# An antibody Fv against a Pseudomonas DUF6508 protein

The target was a DUF6508 domain-containing protein from Pseudomonas, possibly a single domain of it.

Target sequence: MGFLKRVKGLFAKPEVAAQAWPGPAEIDELLAYLPLLYPGGGAIRTSEVHGDNPWPVYVPVVTDFFAVLARDCWQDLGYSIEAGHVVRDDPARLDHADLAQLRSQLTYCCRGERFCDGHWRAMIEQGHVLRILQRLEQLR

The site combined helices and loops. It presented hydrophobic surfaces around V7, L10 and F11 and around F66, A70 and W120, a loop carrying W55, and a charged stretch containing R111, E113, R114 and D117.

The binder was an antibody Fv, numbered sequentially along each chain.

Starting design: VH: QVQLVQSGAEVKKPGSSVKVSCKASGYIFFKFDISWVRQAPGQGLEWIGGLETLEGGTNYNAKFQGRVTITVDKSTTTAYMELSSLRSEDTAVYFCARGRFKGGHFVMDVWGQGTTVTVSS VL: DIQMTQSPSSLSASVGDRVTITCKASQSISSYLAWYQQKPGKAPKFLIYAASTRLSGVPDRFSGSGSGTDFTLTISSLQPEDFATYFCQQTFDLPFTFGQGTKLEIK

Folding the sequences together gives this model.
């Protein structure tokens, strides 16, 4: 059993219930971050290292973006870490993703920081967030 | 400044309930967990339970199952622990602590100042 | 539940002494062991995780060792600010349990 499976199994999951769902206003709010995170198509510098602290200190636009994703409408209670890895490693799978699949991937991007410092940086700088937001924009 | 500020001391009668608040500031609240730990006078530390702040997932020490509820208000970045059916042996200092994973190990790296709960008839 | 037993329950020592505190788990916990320091009237302060890894800012006179069931916290040259109660905690399985504490007093 891998570390993430052991740790995730240590906390009870919420019971499955009807979830909040993002509407047009929530989608527009999230898409407003596309030019802010990717001005000119390339990722912004997401963080700095404080001299005596090895942890990233994220710039405000990054923390604001993930704060939007922390809202209930964007959190997929049934998301899979393993499925997140598969899509991250094969981004062509996003070319035909529907909103539910994009929401799962956004949850994967958001929640990984709990287990790995720098996960948010990786998701933005590797372009995973970029491809998700571009696909979301196509679905509008 | 990473800070956890807890509500003030409580004096309670047996059979009643207490609800302690823990206001977090200075860090990205939904990135971390909240744990509750208590310490009876002159005694060691006892983990009560924890809350994963994004989904609201919880786990409680079985000793307290059925009497404890840990909740969070994400809009105010405040966690709560409510303990019901209080007994004299529940007299303790109650701490909240920020939980995180470092290299796969759960740590409680920042603690609130503690809230003294006294249960007496 | 995984029981954590510390020894000694208390000890007296002088500034400059080398002190050793042990912690024993009722079953193997691999290296999922943390150490905390607590001064009177204060919240615990996190020192060591993964049995031996110091948090940034913790003085290098504090060292942890062990794996499986037997763990040790060593303070190599005791300083006046080190007089406190020390707790181990297992983080292998829920509920996360603490040792009963070791009170370190100035002689």
């Amino acid at each position: 059993m891998g570390f993430l499976k052991r740790v995730k199994g240590l906390f009870a999951k919420p019971e499955v219930a009807a979830q909040a769902w993002p509407g047009p206003a929530e989608i527009d709010e999230l898409l407003a971050y596309l030019p802010l995170l990717y001005p000119g198509g390339g990722a912004i510098r997401t963080s700095e290292v404080h001299g005596d602290n090895p942890w990233p200190v994220y710039v405000p636009v990054v923390t604001d973006f993930f704060a939007v994703l922390a809202r209930d409408c964007w959190q997929d209670l049934g998301y899979s870490i393993e499925a997140g890895h598969v899509v991250r490693d094969d981004p062509a799978r996003l070319d035909h993703a529907d909103l539910a699949q994009l929401r799962s991937q956004l949850t994967y991007c958001c929640r990984g920081e709990r287990f790995c410092d720098g996960h948010w940086r990786a998701m933005i700088e590797q372009g995973h967030v970029l491809r998700i937001l571009q696909r979301l924009e196509q679905l509008r | 400044q990473v800070q956890l500020v807890q509500s003030g001391a409580e004096v309670k009668k047996p059979g009643s309930s207490v609800k302690v608040s823990c206001k977090a500031s200075g860090y990205i609240f939904f990135k971390f967990d909240i744990s509750w730990v208590r310490q009876a006078p002159g005694q060691g530390l006892e983990w009560i339970g924890g809350l994963e702040t994004l989904e609201g997932g919880t786990n409680y020490n079985a000793k307290f199952q059925g009497r404890v509820t840990i909740t969070v208000d994400k809009s105010t970045t405040t966690a709560y622990m409510e303990l019901s059916s209080l007994r004299s042996e529940d007299t303790a200092v109650y701490f909240c602590a920020r939980g995180r994973f470092k290299g796969g190990h759960f740590v409680m790296d920042v603690w609130g100042q503690g809230t003294t709960v006294t249960v007496s008839s | 539940d995984i029981q954590m037993t510390q020894s000694p329950s208390s000890l007296s020592a002088s500034v400059g002494d080398r002190v050793t505190i042990t912690c024993k788990a009722s079953q193997s916990i691999s290296s999922y062991l943390a150490w905390y320091q607590q001064k009177p009237g204060k919240a615990p302060k996190f020192l060591i995780y993964a049995a031996s890894t110091r948090l940034s800012g913790v003085p290098d006179r504090f060292s942890g060792s062990g794996s499986g069931t037997d763990f040790t916290l060593t303070i190599s040259s005791l300083q006046p600010e080190d007089f406190a109660t020390y707790f181990c905690q297992q983080t292998f399985d829920l509920p996360f349990t603490f040792g009963q504490g070791t009170k370190l007093e100035i002689k």

Each trial compared one substitution with the incumbent, the best design so far. All structures and outcomes were predictions from a model, and none was checked by experiment.

## The heavy-chain loops

In trial 1, heavy-chain T58I in CDR-H2 was expected to leave affinity about the same. The threonine's backbone had hydrogen-bonded to the backbone of target A12, whereas isoleucine only grazed that residue. The bond apparently mattered little, and the incumbent stayed.

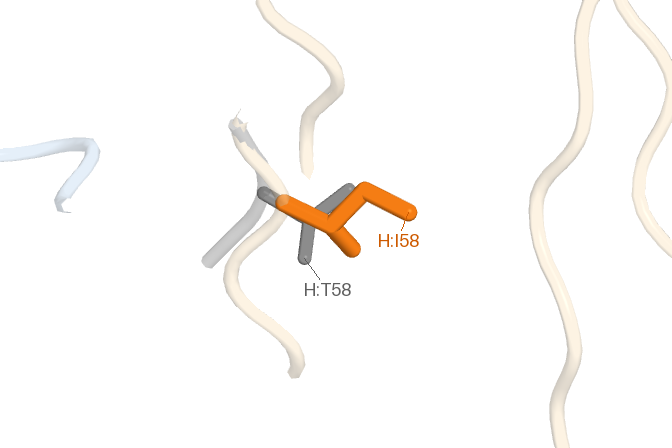
Heavy-chain T58I, with the old side chain gray and the new one orange; target residues, blue in the close-ups, were too distant to draw here. Dashes in these pictures mark polar contacts in a single prediction; the description keeps to bonds found in a majority of the models.

Trial 2, heavy-chain K102H in CDR-H3, left the design about as likely to bind, by the model. Histidine lay against target W55 much as lysine had, and the substitution was not kept.

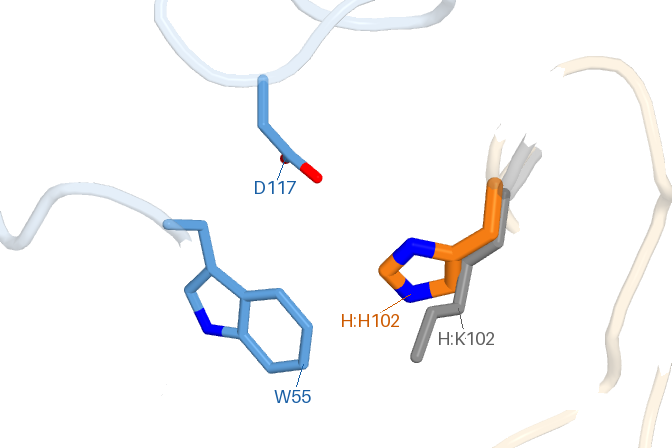
Heavy-chain K102H with target W55 and D117.

Heavy-chain D33E, in CDR-H1, was expected to reduce affinity greatly in trial 3. Aspartate had formed a salt bridge with target R114, and the variant could not be placed reliably on the target. Glutamate kept the charge but added a methylene group, which suggested that the pairing depended on length.

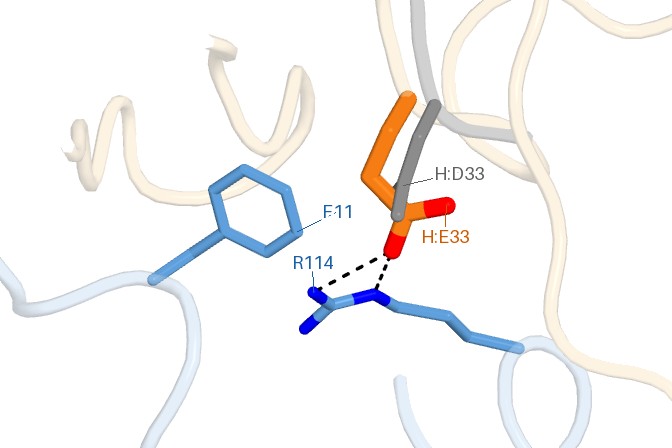
Heavy-chain D33E with target F11 and R114.

In trial 4, heavy-chain K31D in CDR-H1 made binding far less likely, by the model. Lysine had rested against target E113 and formed a salt bridge with it. No dependable complex emerged with aspartate, plausibly because an attraction had become a repulsion between acids.

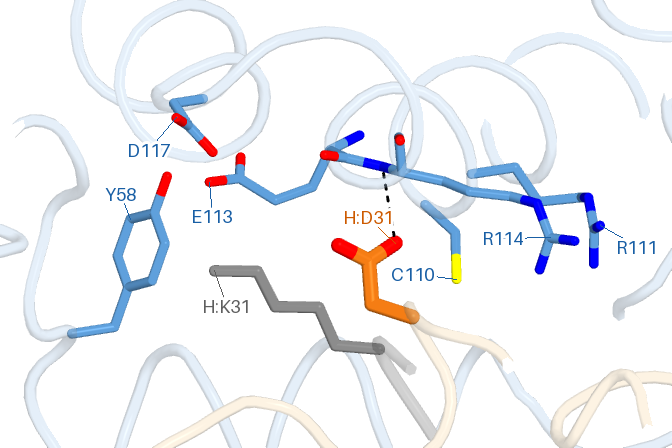
Heavy-chain K31D with target residues including Y58, E113 and D117.

Trial 5 introduced heavy-chain F30T in the same loop and was expected to reduce affinity sharply. The phenylalanine ring had covered target F66, A67, A70 and W120. The variant's position was uncertain, but threonine was probably too small and polar for this hydrophobic patch.

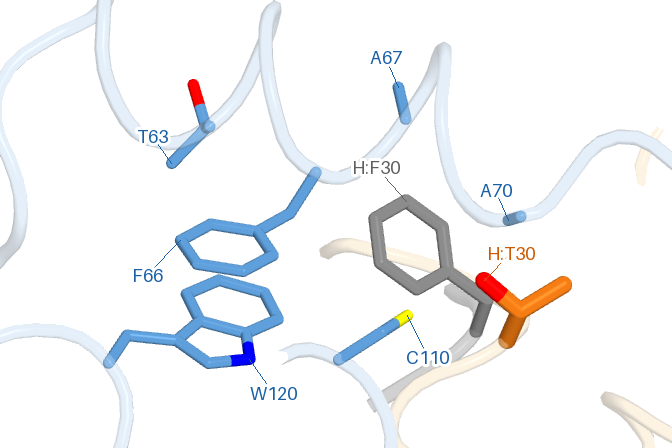
Heavy-chain F30T with target residues including F66, A67, A70 and W120.

Expected affinity hardly moved with heavy-chain F101M, the CDR-H3 substitution of trial 6. Methionine retained contact with target V7 and F115 but lost R114. Elsewhere, the backbone of heavy-chain F30 gained a hydrogen bond to target R114, and heavy-chain D33 and E52 met target F11. A flexible hydrophobic side chain seemed an adequate stand-in for the ring, though the incumbent kept phenylalanine.

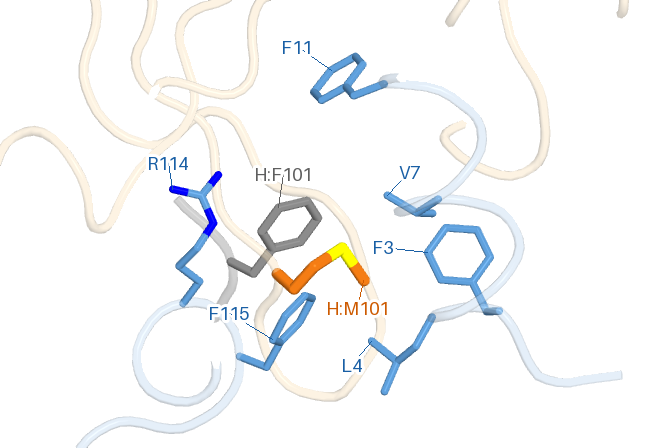
Heavy-chain F101M with target residues including V7, F11, R114 and F115.

In trial 7, the neighbouring substitution, heavy-chain R100Y, was expected to reduce affinity. Arginine had made a salt bridge with target D117, which a neutral tyrosine could not supply. Loss of the charge was a likely cause, although the model gave no trustworthy arrangement to inspect.

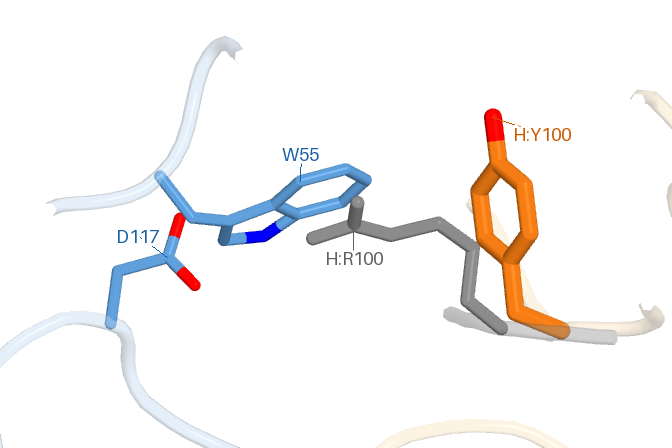
Heavy-chain R100Y with target W55 and D117.

Trial 8, heavy-chain F30S in CDR-H1, left the design far less likely to bind, by the model. Without the ring against target F66, A67, A70 and W120, the complex was again poorly defined. Serine and threonine together suggested that this position needed nonpolar bulk.

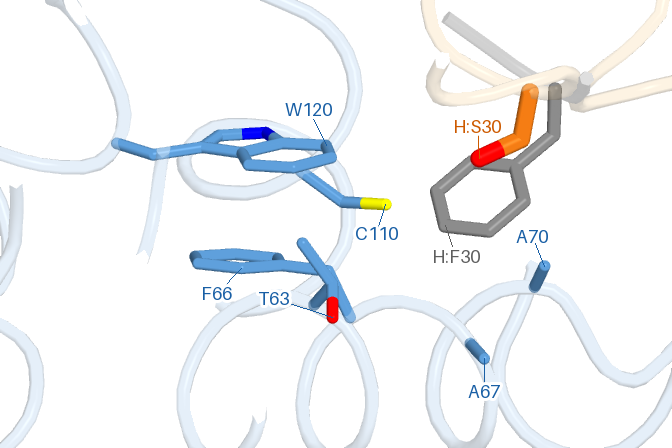
Heavy-chain F30S with target residues including F66, A67, A70 and W120.

## Around target R111 and R114

Heavy-chain L54W in CDR-H2 brought no clear change in expected affinity in trial 9. Leucine had touched target A70, Q75, C110 and R111. Tryptophan gave up C110, kept the rest, and hydrogen-bonded to Q75 through its backbone. The position seemed to accept a larger residue without benefiting from it, and leucine remained.

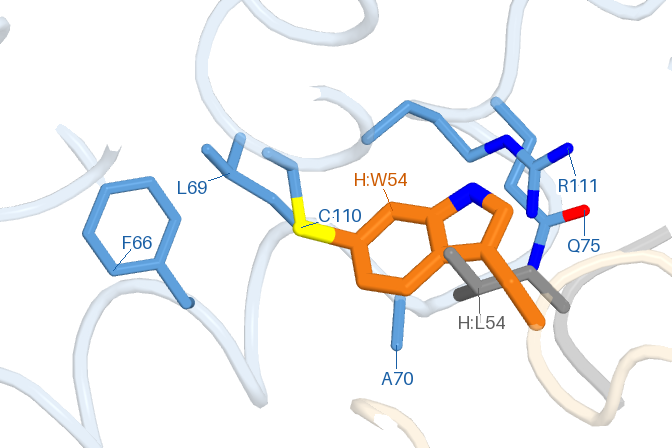
Heavy-chain L54W with target residues including A70, Q75, C110 and R111.

In trial 10, heavy-chain E52R, also in CDR-H2, made binding less likely, by the model. Glutamate had lain alongside target R114, while the variant had no reliable placement. Bringing one arginine up to another probably introduced repulsion.

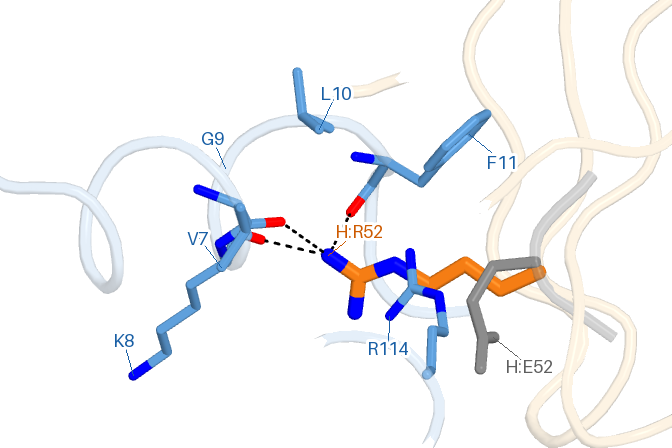
Heavy-chain E52R with target residues including L10, F11 and R114.

Trial 11, heavy-chain D33Y in CDR-H1, was expected to reduce affinity severely. Tyrosine could not reproduce the salt bridge to target R114, and no convincing complex was obtained. Taken with D33E, this implied a need for a short acidic side chain.

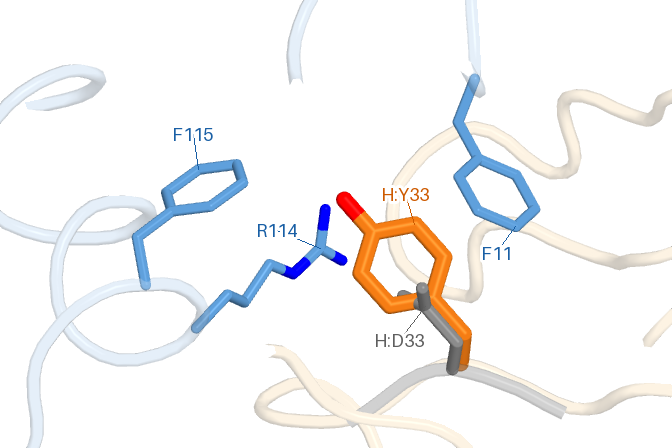
Heavy-chain D33Y with target F11, R114 and F115.

## Around target W55, T63 and D117

In trial 12, heavy-chain R100K in CDR-H3 was expected to enhance affinity. Where arginine had paired with target D117, lysine lay against W55, E113 and R114 and hydrogen-bonded to the E113 backbone. Heavy-chain K31 and K102 gained hydrogen bonds to the backbones of target P56 and P54, respectively, and heavy-chain F32 reached target W55, although heavy-chain F101 lost contact with target R114. The slimmer cation may have let the loops settle around W55 while preserving the charge that tyrosine had removed. This variant became the incumbent.

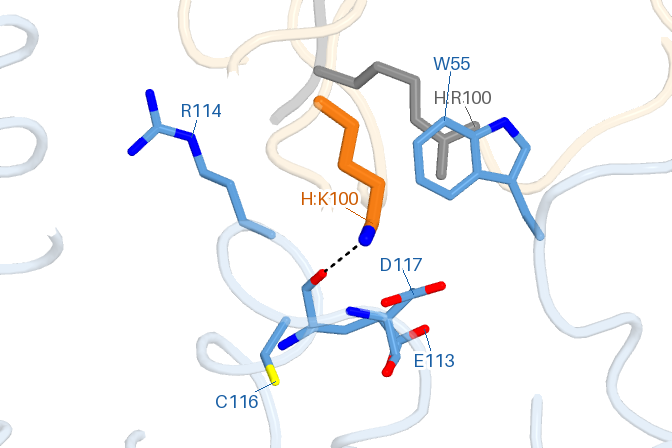
Heavy-chain R100K with target residues including W55, E113, R114 and D117.

Heavy-chain I28S in CDR-H1 made the design far more likely to bind, by the model, in trial 13. Serine preserved isoleucine's contacts with target T63 and W120 and added a hydrogen bond to T63. Heavy-chain K31 also gained contact with target Y58 and W120, and heavy-chain L54 with target C110. A small hydroxyl-bearing residue probably suited the threonine opposite and allowed a closer fit. I28S was carried forward with R100K.

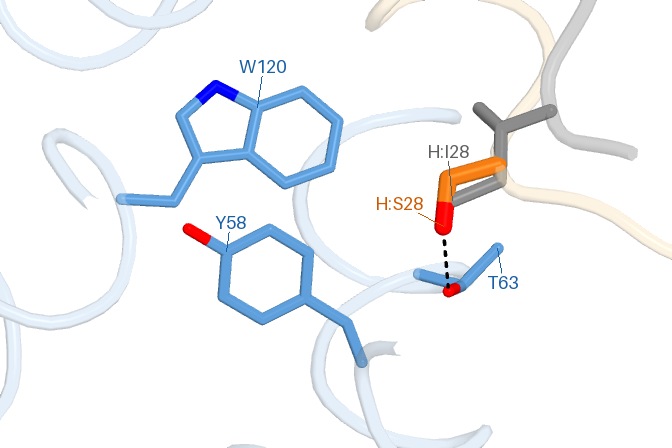
Heavy-chain I28S with target Y58, T63 and W120.

Trial 14, light-chain L55F in CDR-L2, was expected to have little effect on affinity. Leucine had touched target P54, whereas phenylalanine touched target W55, and heavy-chain N59 gained contact with target L10. This looked like an even exchange of nonpolar contacts, and it was not retained.

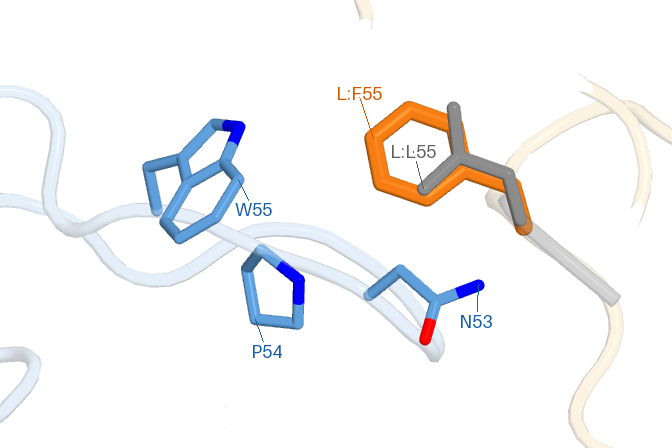
Light-chain L55F with target N53, P54 and W55.

In trial 15, heavy-chain K102H in CDR-H3, made on the current incumbent, was expected to enhance affinity. Lysine by then touched target W55, hydrogen-bonded to the P54 backbone and formed a salt bridge with D117. Histidine instead sat against both P54 and W55 and hydrogen-bonded to D117. Heavy-chain L54, E55 and K100 lost packing against target Q75, L77 and E113, respectively, but the substitution was kept.

The same substitution had been neutral in trial 2. The intervening R100K and I28S may have positioned the loop to use both the flat ring and the polar nitrogens of histidine, although their separate roles were not isolated.

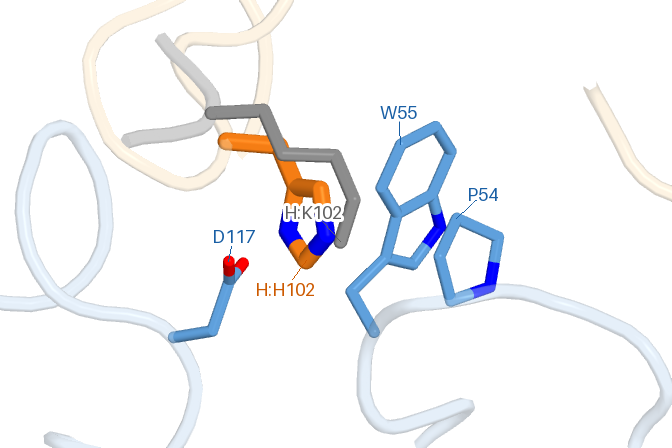
Heavy-chain K102H with target P54, W55 and D117.

Trial 16, heavy-chain K100E in CDR-H3, made binding far less likely, by the model. In this incumbent, lysine touched target W55, hydrogen-bonded to the E113 backbone and formed a salt bridge with D117. The variant could not be positioned with confidence, probably because the nearby acids repelled glutamate. Lysine stayed.

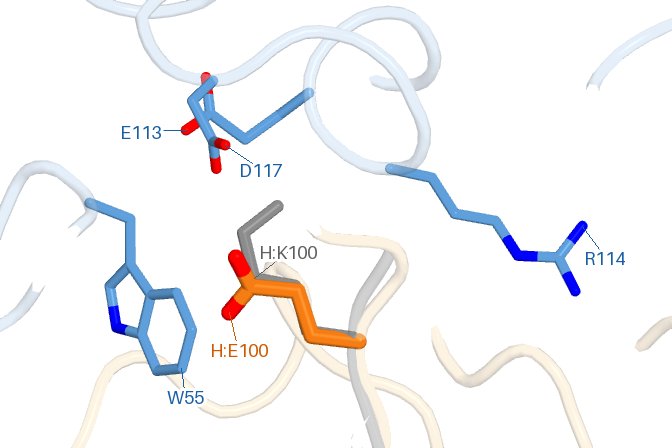
Heavy-chain K100E, laid onto the earlier design's pose, with target W55, E113, R114 and D117.

## The target's N-terminal segment

In trial 17, light-chain L94F in CDR-L3 left expected affinity essentially unchanged. Phenylalanine kept leucine's contact with target L10 and extended to F11, while heavy-chain F101 regained target R114. The added contacts did not explain the flat outcome, and the incumbent stood.

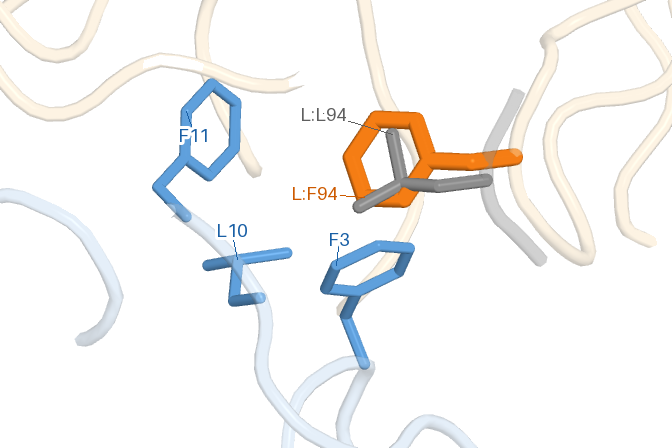
Light-chain L94F with target F3, L10 and F11.

## The whole interface

The best design overall carried heavy-chain I28S, R100K and K102H. By the model, it was far more likely to bind than the starting design, and its interface was predicted with confidence.

Final design: VH: QVQLVQSGAEVKKPGSSVKVSCKASGYSFFKFDISWVRQAPGQGLEWIGGLETLEGGTNYNAKFQGRVTITVDKSTTTAYMELSSLRSEDTAVYFCARGKFHGGHFVMDVWGQGTTVTVSS VL: DIQMTQSPSSLSASVGDRVTITCKASQSISSYLAWYQQKPGKAPKFLIYAASTRLSGVPDRFSGSGSGTDFTLTISSLQPEDFATYFCQQTFDLPFTFGQGTKLEIK

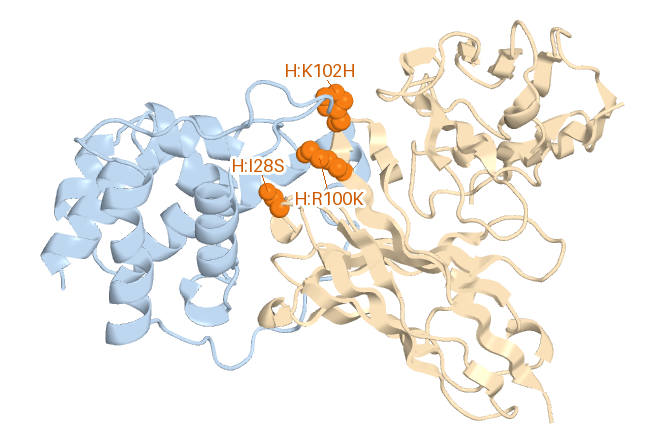
The final complex, with the target pale blue, the binder pale orange and the side chains that differ from the start as orange spheres.

The predictions favored an interface carried mainly by the heavy chain. In CDR-H1, they preferred a small hydrogen-bonding residue at 28 facing target T63, a large hydrophobic ring at 30 against A67 and A70, a cation at 31 for E113, and aspartate at 33 for R114. In CDR-H3, they favored lysine at 100 and, once heavy-chain S28 and K100 were present, histidine at 102, both engaging target W55 and D117.

Heavy-chain 54, 58 and 101 and light-chain 55 and 94 tolerated the hydrophobic replacements tried, with no predicted gain. The changes to avoid, by the model, were charge reversals at heavy-chain 31, 52 and 100, tyrosine at 100, small polar residues at 30, and longer or bulkier residues at 33, even one that kept the negative charge.